# A nanobody against a metallo-beta-lactamase domain protein from candidate division MSBL1

This site poses a problem of mixed chemistry. Phenylalanines and methionines lie close to histidines, acidic groups and an arginine, mostly on loops that also offer backbone hydrogen bonds. A binder has to cover the greasy surfaces while accommodating the polar groups between them.

The target was a metallo-beta-lactamase domain-containing protein from candidate division MSBL1, and the binder was a 121-residue nanobody. All structures and changes in binding described here came from computation, and none was measured.

Target sequence: MNSLNVRNLAENIYSFTSNSYFISGKIPVIIDSGNDNKILERLKEATDKLDKILITHLHPDHVGLTQNIKDEFGATVYAWKKTKDWIDEEFTDEQDIDAGNSSLEVVHTPGHSSNHVVFYGEGALFSGDLIFPSGSFGRTDLPGGSQKILVKSIERILSKYGNEIKELYPGHMQFIKENASDHVNRSLKMARSF

Starting nanobody: QVQLQESGGGLVQAGGSLRLSCTYSGQTSSIYAMGWFRQAPGKERETVATIKWSDDSTQYADAVKGRFTISRDNAKDTVYLEMNSLKPEDTAVYYCASLVIVPIDKFTTNWGQGTQVTVSS

A model of the two together, with the target as the first chain:
């Protein structure tokens, strides 16, 4: 039994959007806003309150609804760098931040983009576009990307959490509730291999 | 969807040579890199050699440096592994793999079926 209640508000949405993870509880938060209006509709059905919007990185498919959700709920927007007017707070590396009935550790994980973070708590890794299931990993050929740096970021995540990772919540694709650490190791192996 | 077909495996004496071929087809514009991997009985799959599409830069495992050469022939849609001075330790199933860009923001790996290389002493 994990203490985070996580719902992917982007489930079965096939447009240009990231996943968007709603964590319910005392301090309700969303991880990435996505980029499809159905996400806002589902969020409004799921909760009357939202405390925080936690951004993994600033690619358009992850942040497209941020202003809309902020306007609707008054939530505080956190990101690695305040490069946009709608960002209220900056994360610091290894910061603990309250979410749901628990807290998440924020880890700076560049490689896919320079301002990328992941969140970890209660055995759940919210990996953004660093790590995907089945050996996939974030592309590194866009501005701010580096595969060498991405490998170091994945190595750091395994050094910090290792086999304690029970669930994987990536920025795209299906989330994983079983053998999540195996998926992370496979992504590292593949990222190192090329 | 990139499809890969290996060929050229077989039985060879130690000290011999062999050339593996990997033909690629389908959505080949999505290929970022290709490589050869191998898996010996009881061991994990390991990288042998890779080639990056952007600049043809190559990387080799230490165990094969100076003996193996990866190359590509775009006219034939083929990547080769030339294996010289083969040792019994090179015995493995050899896999071709492509690292492809998949919408929206990820790299993923496509694999061939593998081809057996057996080096007898």
């Amino acid at each position: 039994m994990n203490s985070l209640n996580v719902r992917n508000l982007a489930e079965n949405i096939y447009s240009f959007t990231s996943n968007s993870y709603f964590i319910s509880g005392k301090i309700p938060v969303i991880i990435d806003s996505g980029n499809d209006n159905k996400i806002l509709e589902r969020l409004k059905e799921a909760t009357d309150k939202l405390d925080k919007i936690l951004i993994t990185h600033l690619h358009p498919d992850h942040v497209g609804l941020t202003q809309n959700i902020k306007d609707e709920f008054g939530a505080t927007v956190y990101a690695w760098k305040k490069t946009k007017d709608w960002i209220d707070e900056e994360f610091t590396d290894e910061q603990d931040i309250d979410a749901g009935n628990s807290s998440l550790e924020v880890v700076h994980t560049p490689g896919h983009s320079s301002n990328h973070v992941v969140f970890y708590g209660e055995g759940a890794l919210f990996s953004g576009d660093l790590i995907f299931p089945s050996g996939s990993f974030g592309r590194t050929d866009l501005p701010g990307g580096s595969q060498k740096i991405l490998v170091k970021s994945i190595e750091r995540i395994l050094s910090k959490y290792g086999n304690e990772i029970k669930e994987l919540y990536p920025g795209h694709m299906q989330f994983i509730k079983e053998n999540a650490s195996d998926h992370v190791n496979r992504s590292l192996k593949m990222a190192r291999s090329f | 969807q990139v499809q890969l077909q290996e060929s050229g495996g077989g039985l060879v004496q130690a000290g011999g040579s062999l050339r593996l071929s990997c033909t690629y087809s389908g959505q080949t514009s999505s290929i970022y890199a290709m490589g050869w991997f191998r898996q010996a009985p009881g061991k994990e799959r390991e990288t042998v050699a890779t080639i990056k599409w952007s600049d043809d830069s190559t990387q080799y495992a230490d165990a094969v440096k100076g003996r193996f050469t990866i190359s590509r022939d775009n006219a034939k849609d083929t990547v080769y592994l030339e294996m010289n001075s083969l040792k019994p330790e090179d015995t493995a199933v050899y896999y071709c793999a492509s690292l492809v860009i998949v919408p929206i923001d990820k790299f993923t790996t496509n694999w061939g079926q593998g081809t057996q290389v057996t080096v007898s002493s």

Residues are numbered sequentially along each chain, without an antibody numbering scheme. Mutations always refer to the nanobody. Each variant was built on, and compared with, the best design up to that point, called the reference.

## CDR3 along the target's loops

The first variant carried F107Y. In the starting design, CDR3 residue Phe107 lay against target Phe137, Arg139, Thr140 and Asp141, with a backbone hydrogen bond to Phe137. The variant ranked lower and was dropped. Tyrosine kept that bond and added others to target Ser136 and the Thr140 backbone, but no longer rested against Thr140 or Asp141. The new bonds may not have repaid the cost of fitting a hydroxyl into this spot.

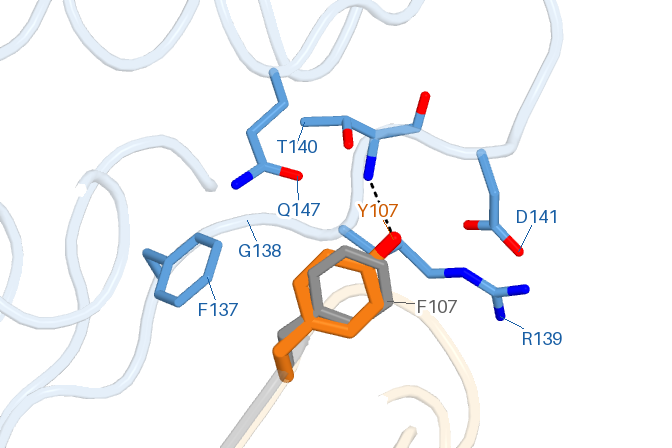
F107Y beside target Phe137, Arg139, Thr140 and Asp141, with the old side chain in gray, the new one in orange and target residues in blue. Each close-up shows one of several predicted models, with close polar atoms joined by dashes; a bond that most other predictions lack is treated as absent in the text.

I101R/K106Y changed CDR3 where Ile101 had touched target Arg139 and Lys106 had lain across target Phe132 and Met173. The modelled interface improved, and this variant became the reference. Arg101 stayed against Arg139, despite their like charges, and formed a salt bridge with target Asp141. Tyr106 kept the lysine's partners and also reached target His172. An aromatic ring plausibly suits that patch better than a charged chain, although the gain cannot be divided between the mutations.

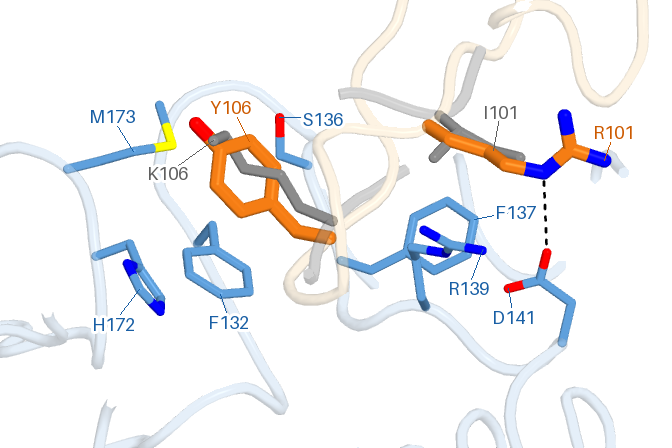
I101R/K106Y with target Phe132, Arg139, Asp141, His172 and Met173.

R101Q then replaced the arginine that touched target Arg139 and paired with Asp141. It scored below the reference, so Arg101 stayed. Glutamine removed the like-charge pairing and hydrogen-bonded to Arg139, but gave up the salt bridge. In this setting, the attraction to Asp141 seemed to outweigh the repulsion from Arg139.

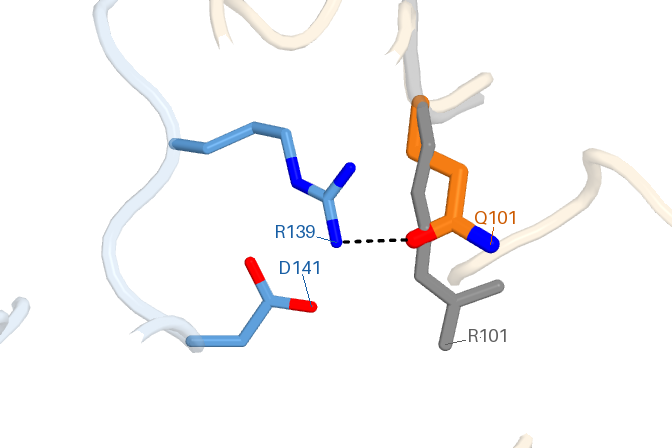
R101Q near target Arg139 and Asp141.

## CDR2 at the target's terminal helix

T50S trimmed a methyl group from Thr50, which touched target Phe194 and hydrogen-bonded to the backbone of target Ser193. The mutation was predicted to improve binding and was carried forward. Serine kept both interactions. Nearby, nanobody Lys52 gained a hydrogen bond to target Gln147, and nanobody Gln59 moved its bond from the backbone of target Phe194 to that of Arg192. The smaller residue may have let the end of the helix settle more comfortably against CDR2.

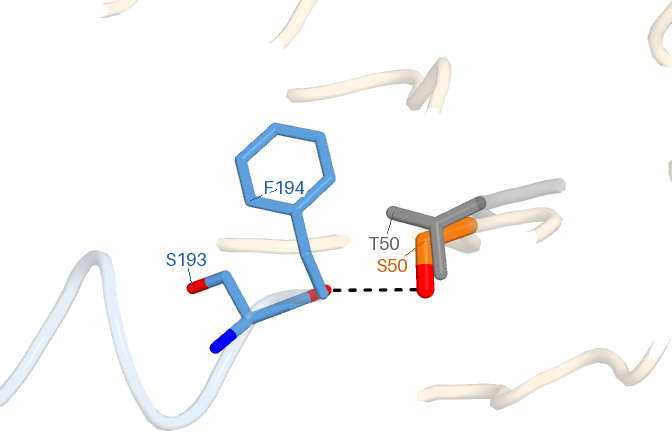
T50S beside target Ser193 and Phe194.

## The polar pocket and the CDR2 edge

D105V/F107Y returned to CDR3. Asp105 contacted target His112 and His172, hydrogen-bonding to the latter, and sat close to the like charges of target Asp61 and Asp129. Its backbone bonded to that of target Arg139, while Phe107 lay along the same loop. The modelled interface deteriorated. Valine kept the backbone bond and touched target Phe16, Asp129, Phe132 and His172, and Tyr107 added hydrogen bonds to target Thr140 and Asp141. Since F107Y had already ranked lower alone, the valine's own effect remained uncertain.

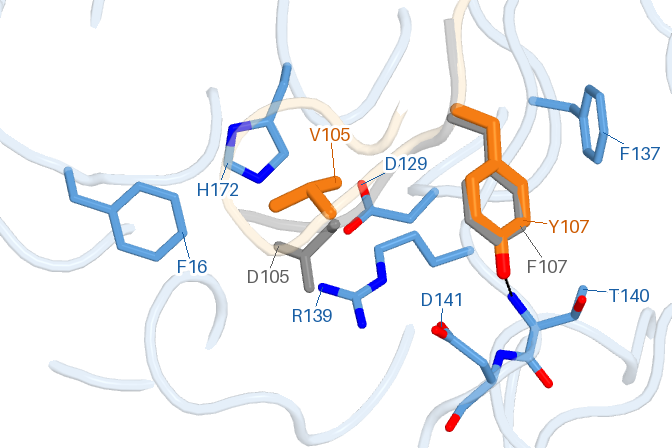
D105V/F107Y among target Phe16, Asp129, Phe137, Arg139, Thr140, Asp141 and His172.

K52R exchanged the CDR2 lysine that hydrogen-bonded to target Gln147 for another basic residue. The variant ranked about level with the reference, and lysine was retained. Arginine bonded to the backbone of target Phe194 instead, suggesting that these polar contacts were either interchangeable or of little weight.

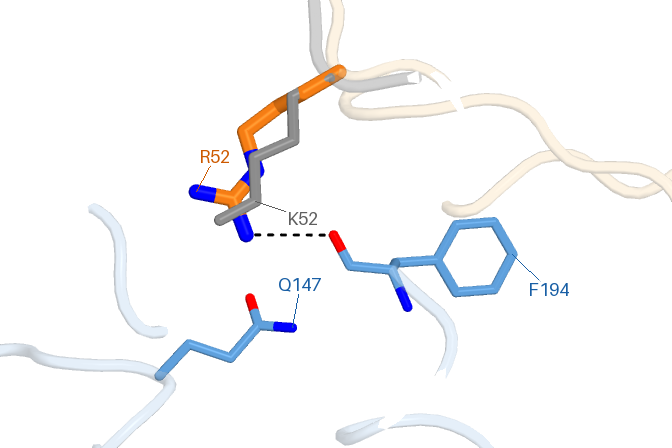
K52R with target Gln147 and Phe194.

K52N/F107Y altered the same Gln147-bonded lysine together with the phenylalanine on the target's Phe137–Asp141 stretch. This pair was predicted to impair binding. Asn52 only grazed target Phe194, while Tyr107 again hydrogen-bonded to target Thr140 and Asp141. Either mutation could have contributed, but every variant containing Tyr107 had fallen below its reference despite the added polar contacts.

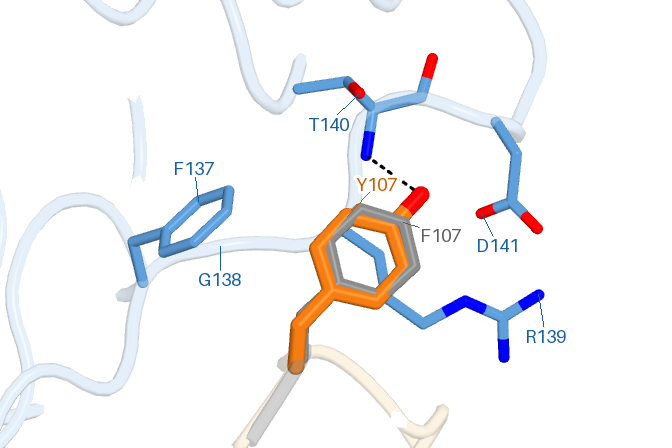
The F107Y mutation of this pair, along target Phe137 to Asp141.

## CDR1 and CDR3 at the aromatic and polar patches

A33L enlarged CDR1 residue Ala33, whose methyl group touched target Phe194. The variant scored far below the reference. Leucine still met Phe194, but nanobody Ser50 lost its hold on target Ser193 and Phe194, and framework residue Phe37 parted from target Met190. The larger side chain probably pushed the target's terminal segment out of a closely fitted seat.

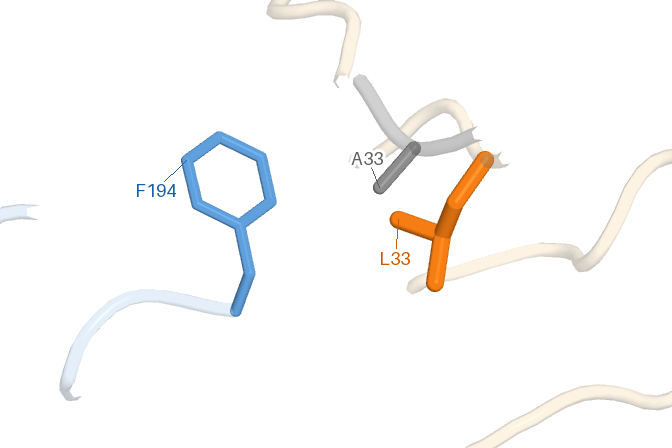
A33L against target Phe194.

Y32L/D105L replaced Tyr32, which leaned on target Asp141, and Asp105, which sat among the target's histidines and aspartates. It ranked lower. Leu32 made no lasting contact with the target. Leu105 touched target Phe16 and His172 but lacked the backbone bond to Arg139, and nanobody Phe107 lost its bond to target Ser136. Leucine may have been too bulky for the pocket, though the missing tyrosine could also account for the decline.

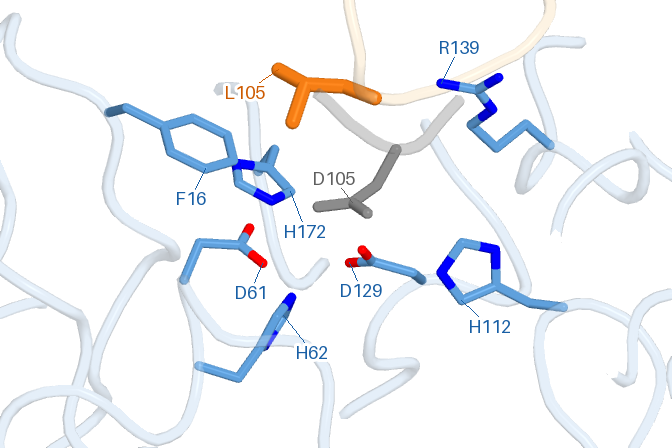
The D105L mutation of this pair, with target Phe16, Asp61, His112, Asp129, Arg139 and His172.

L99P acted on CDR3 residue Leu99, which bridged target Phe137 and Phe194. The modelled interface deteriorated sharply. Proline touched only Phe194, so the link between the two rings was gone. Its restricted backbone and lack of an amide hydrogen may also have disturbed the base of CDR3.

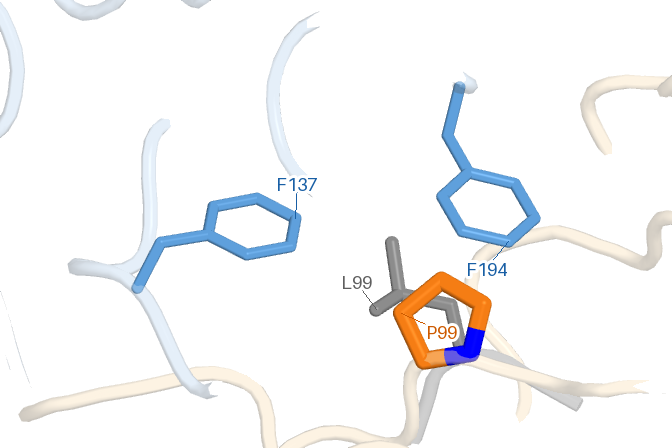
L99P with target Phe137 and Phe194.

Y106E put an acid in place of the ring that covered target Phe132, His172 and Met173. This variant ranked much lower than the reference. Glutamate reached only Phe132, and the hydrogen bonds from nanobody Phe107 to target Ser136 and from nanobody Lys52 to target Gln147 disappeared. A carboxylate is costly to strip of water and was probably a poor cover for this largely nonpolar patch.

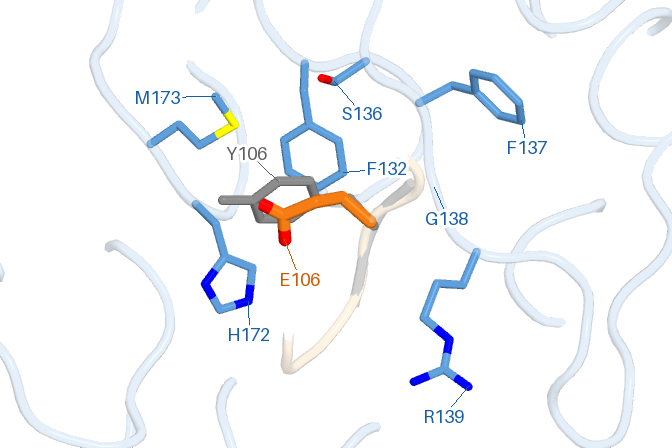
Y106E near target Phe132, Ser136, His172 and Met173.

L99I changed only the branching of the leucine between target Phe137 and Phe194. It scored below the reference. Like proline, isoleucine kept Phe194 and lost Phe137. Hydrophobicity alone was apparently insufficient here, and leucine's branch point, farther from the backbone, seemed to let it reach both rings.

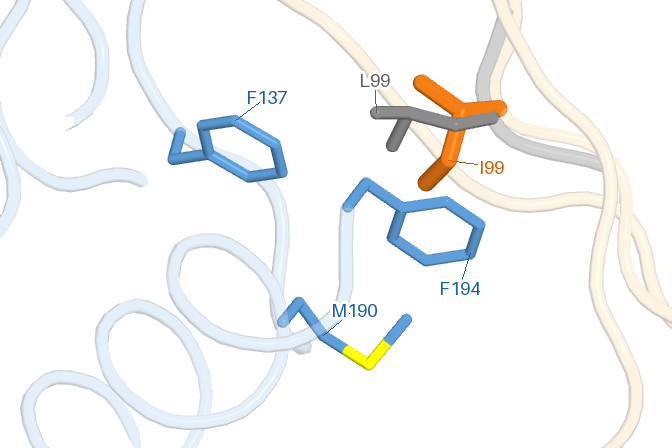
L99I with target Phe137, Met190 and Phe194.

Y106D substituted a shorter acid for the tyrosine lying over target Phe132, His172 and Met173. It was predicted to impair binding severely. Aspartate touched Phe132 and Met173 but not His172, and the same neighbouring hydrogen bonds were lost as with glutamate. Together, the acids suggested that this surface disfavors negative charge and rewards broad coverage.

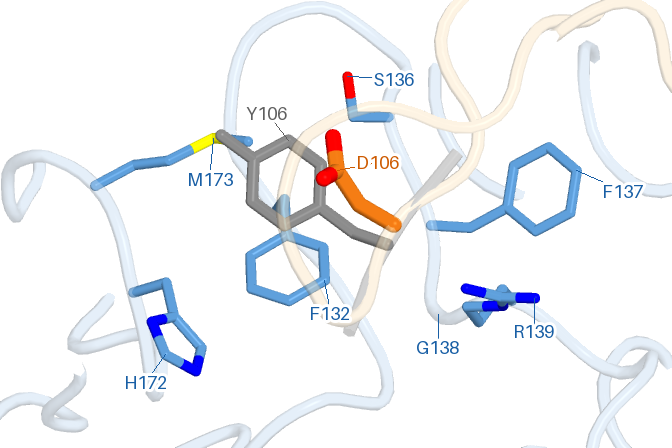
Y106D near target Phe132, Ser136, His172 and Met173.

## CDR3 position 105 and the histidine pocket

D105G removed the side chain that contacted target His112 and His172 and lay near target Asp61 and Asp129. The variant ranked higher and became the reference. Glycine kept the backbone bond to target Arg139, and nanobody Ile104 gained a backbone hydrogen bond to target His172. Relief of acid-to-acid repulsion, with more room for the loop to settle, was the likely explanation. Nanobody Arg101 lost its salt bridge to target Asp141, so the improvement did not depend on that pairing.

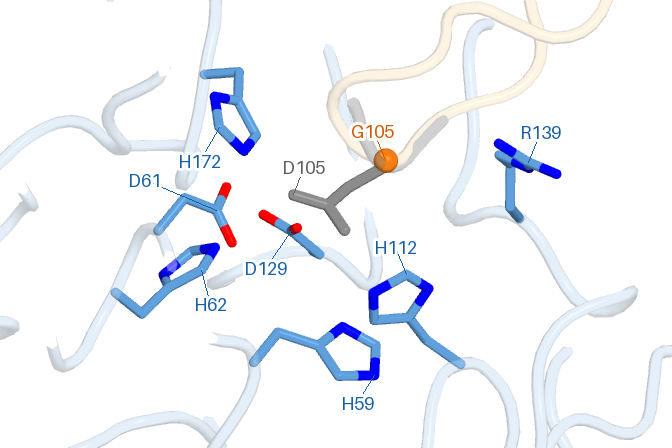
D105G facing target Asp61, His112, Asp129, Arg139 and His172.

G105R placed a long, positive side chain where glycine had offered only its backbone bond to target Arg139. The modelled interface deteriorated, and glycine was kept. Arginine touched target Phe16 and hydrogen-bonded to His172, and the Arg101 salt bridge returned. However, it formed no salt bridge with the pocket's aspartates, and nanobody Ile104 and Tyr106 both lost contact with His172. Its bulk appeared to displace useful neighbours.

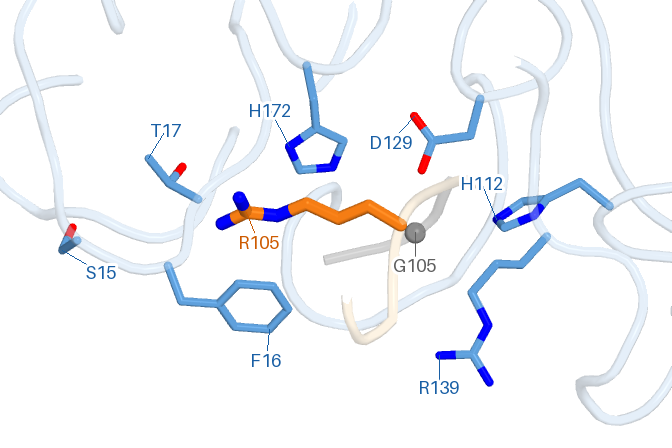
G105R with target Phe16, His112, Asp129, Arg139 and His172.

## The resulting complex

The best design carried T50S/I101R/D105G/K106Y. It ranked far higher than the starting nanobody, and its interface was predicted with confidence.

Final nanobody: QVQLQESGGGLVQAGGSLRLSCTYSGQTSSIYAMGWFRQAPGKERETVASIKWSDDSTQYADAVKGRFTISRDNAKDTVYLEMNSLKPEDTAVYYCASLVRVPIGYFTTNWGQGTQVTVSS

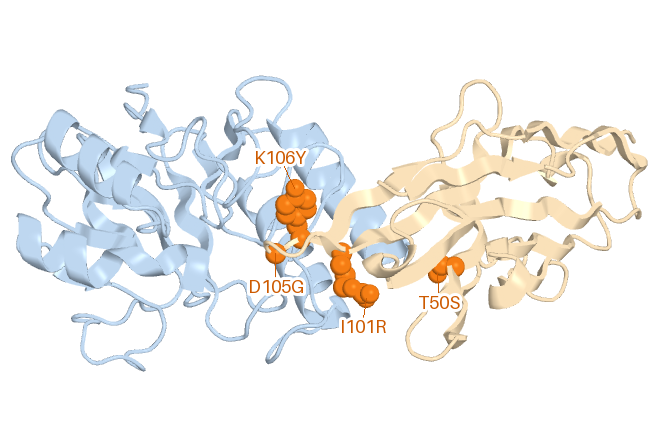
The whole final complex, with the target in pale blue, the nanobody in pale orange and the side chains that differ from the start as orange spheres.

## What the target asks of a binder

The predictions favored a CDR3 that held the target's Ser136–Asp141 loop through backbone hydrogen bonds from positions 105 and 107, with nonpolar and aromatic side chains around them. Phenylalanine was preferred at 107, and tyrosine at 106 to cover target Phe132, His172 and Met173. Ile104 lay against target Phe16 and His172, and its neighbour at 105 did best as glycine. Arginine was favored over glutamine at 101, although its salt bridge did not persist.

At the target's terminal helix, the models favored a close fit around Phe194, with small residues at nanobody positions 33 and 50 and a leucine at 99 that also reached target Phe137. Framework residues Phe37, Arg45, Thr47 and Trp111 supported this helix but were never varied. Position 52 accepted either lysine or arginine.

The predictions argued most strongly against acids at 106, bulk at 33 and proline at 99. They also disfavored isoleucine at 99, tyrosine at 107 and a charged side chain at 105. On this surface, an added hydrogen bond was often worth less in the models than preserving the fit of the residues around it.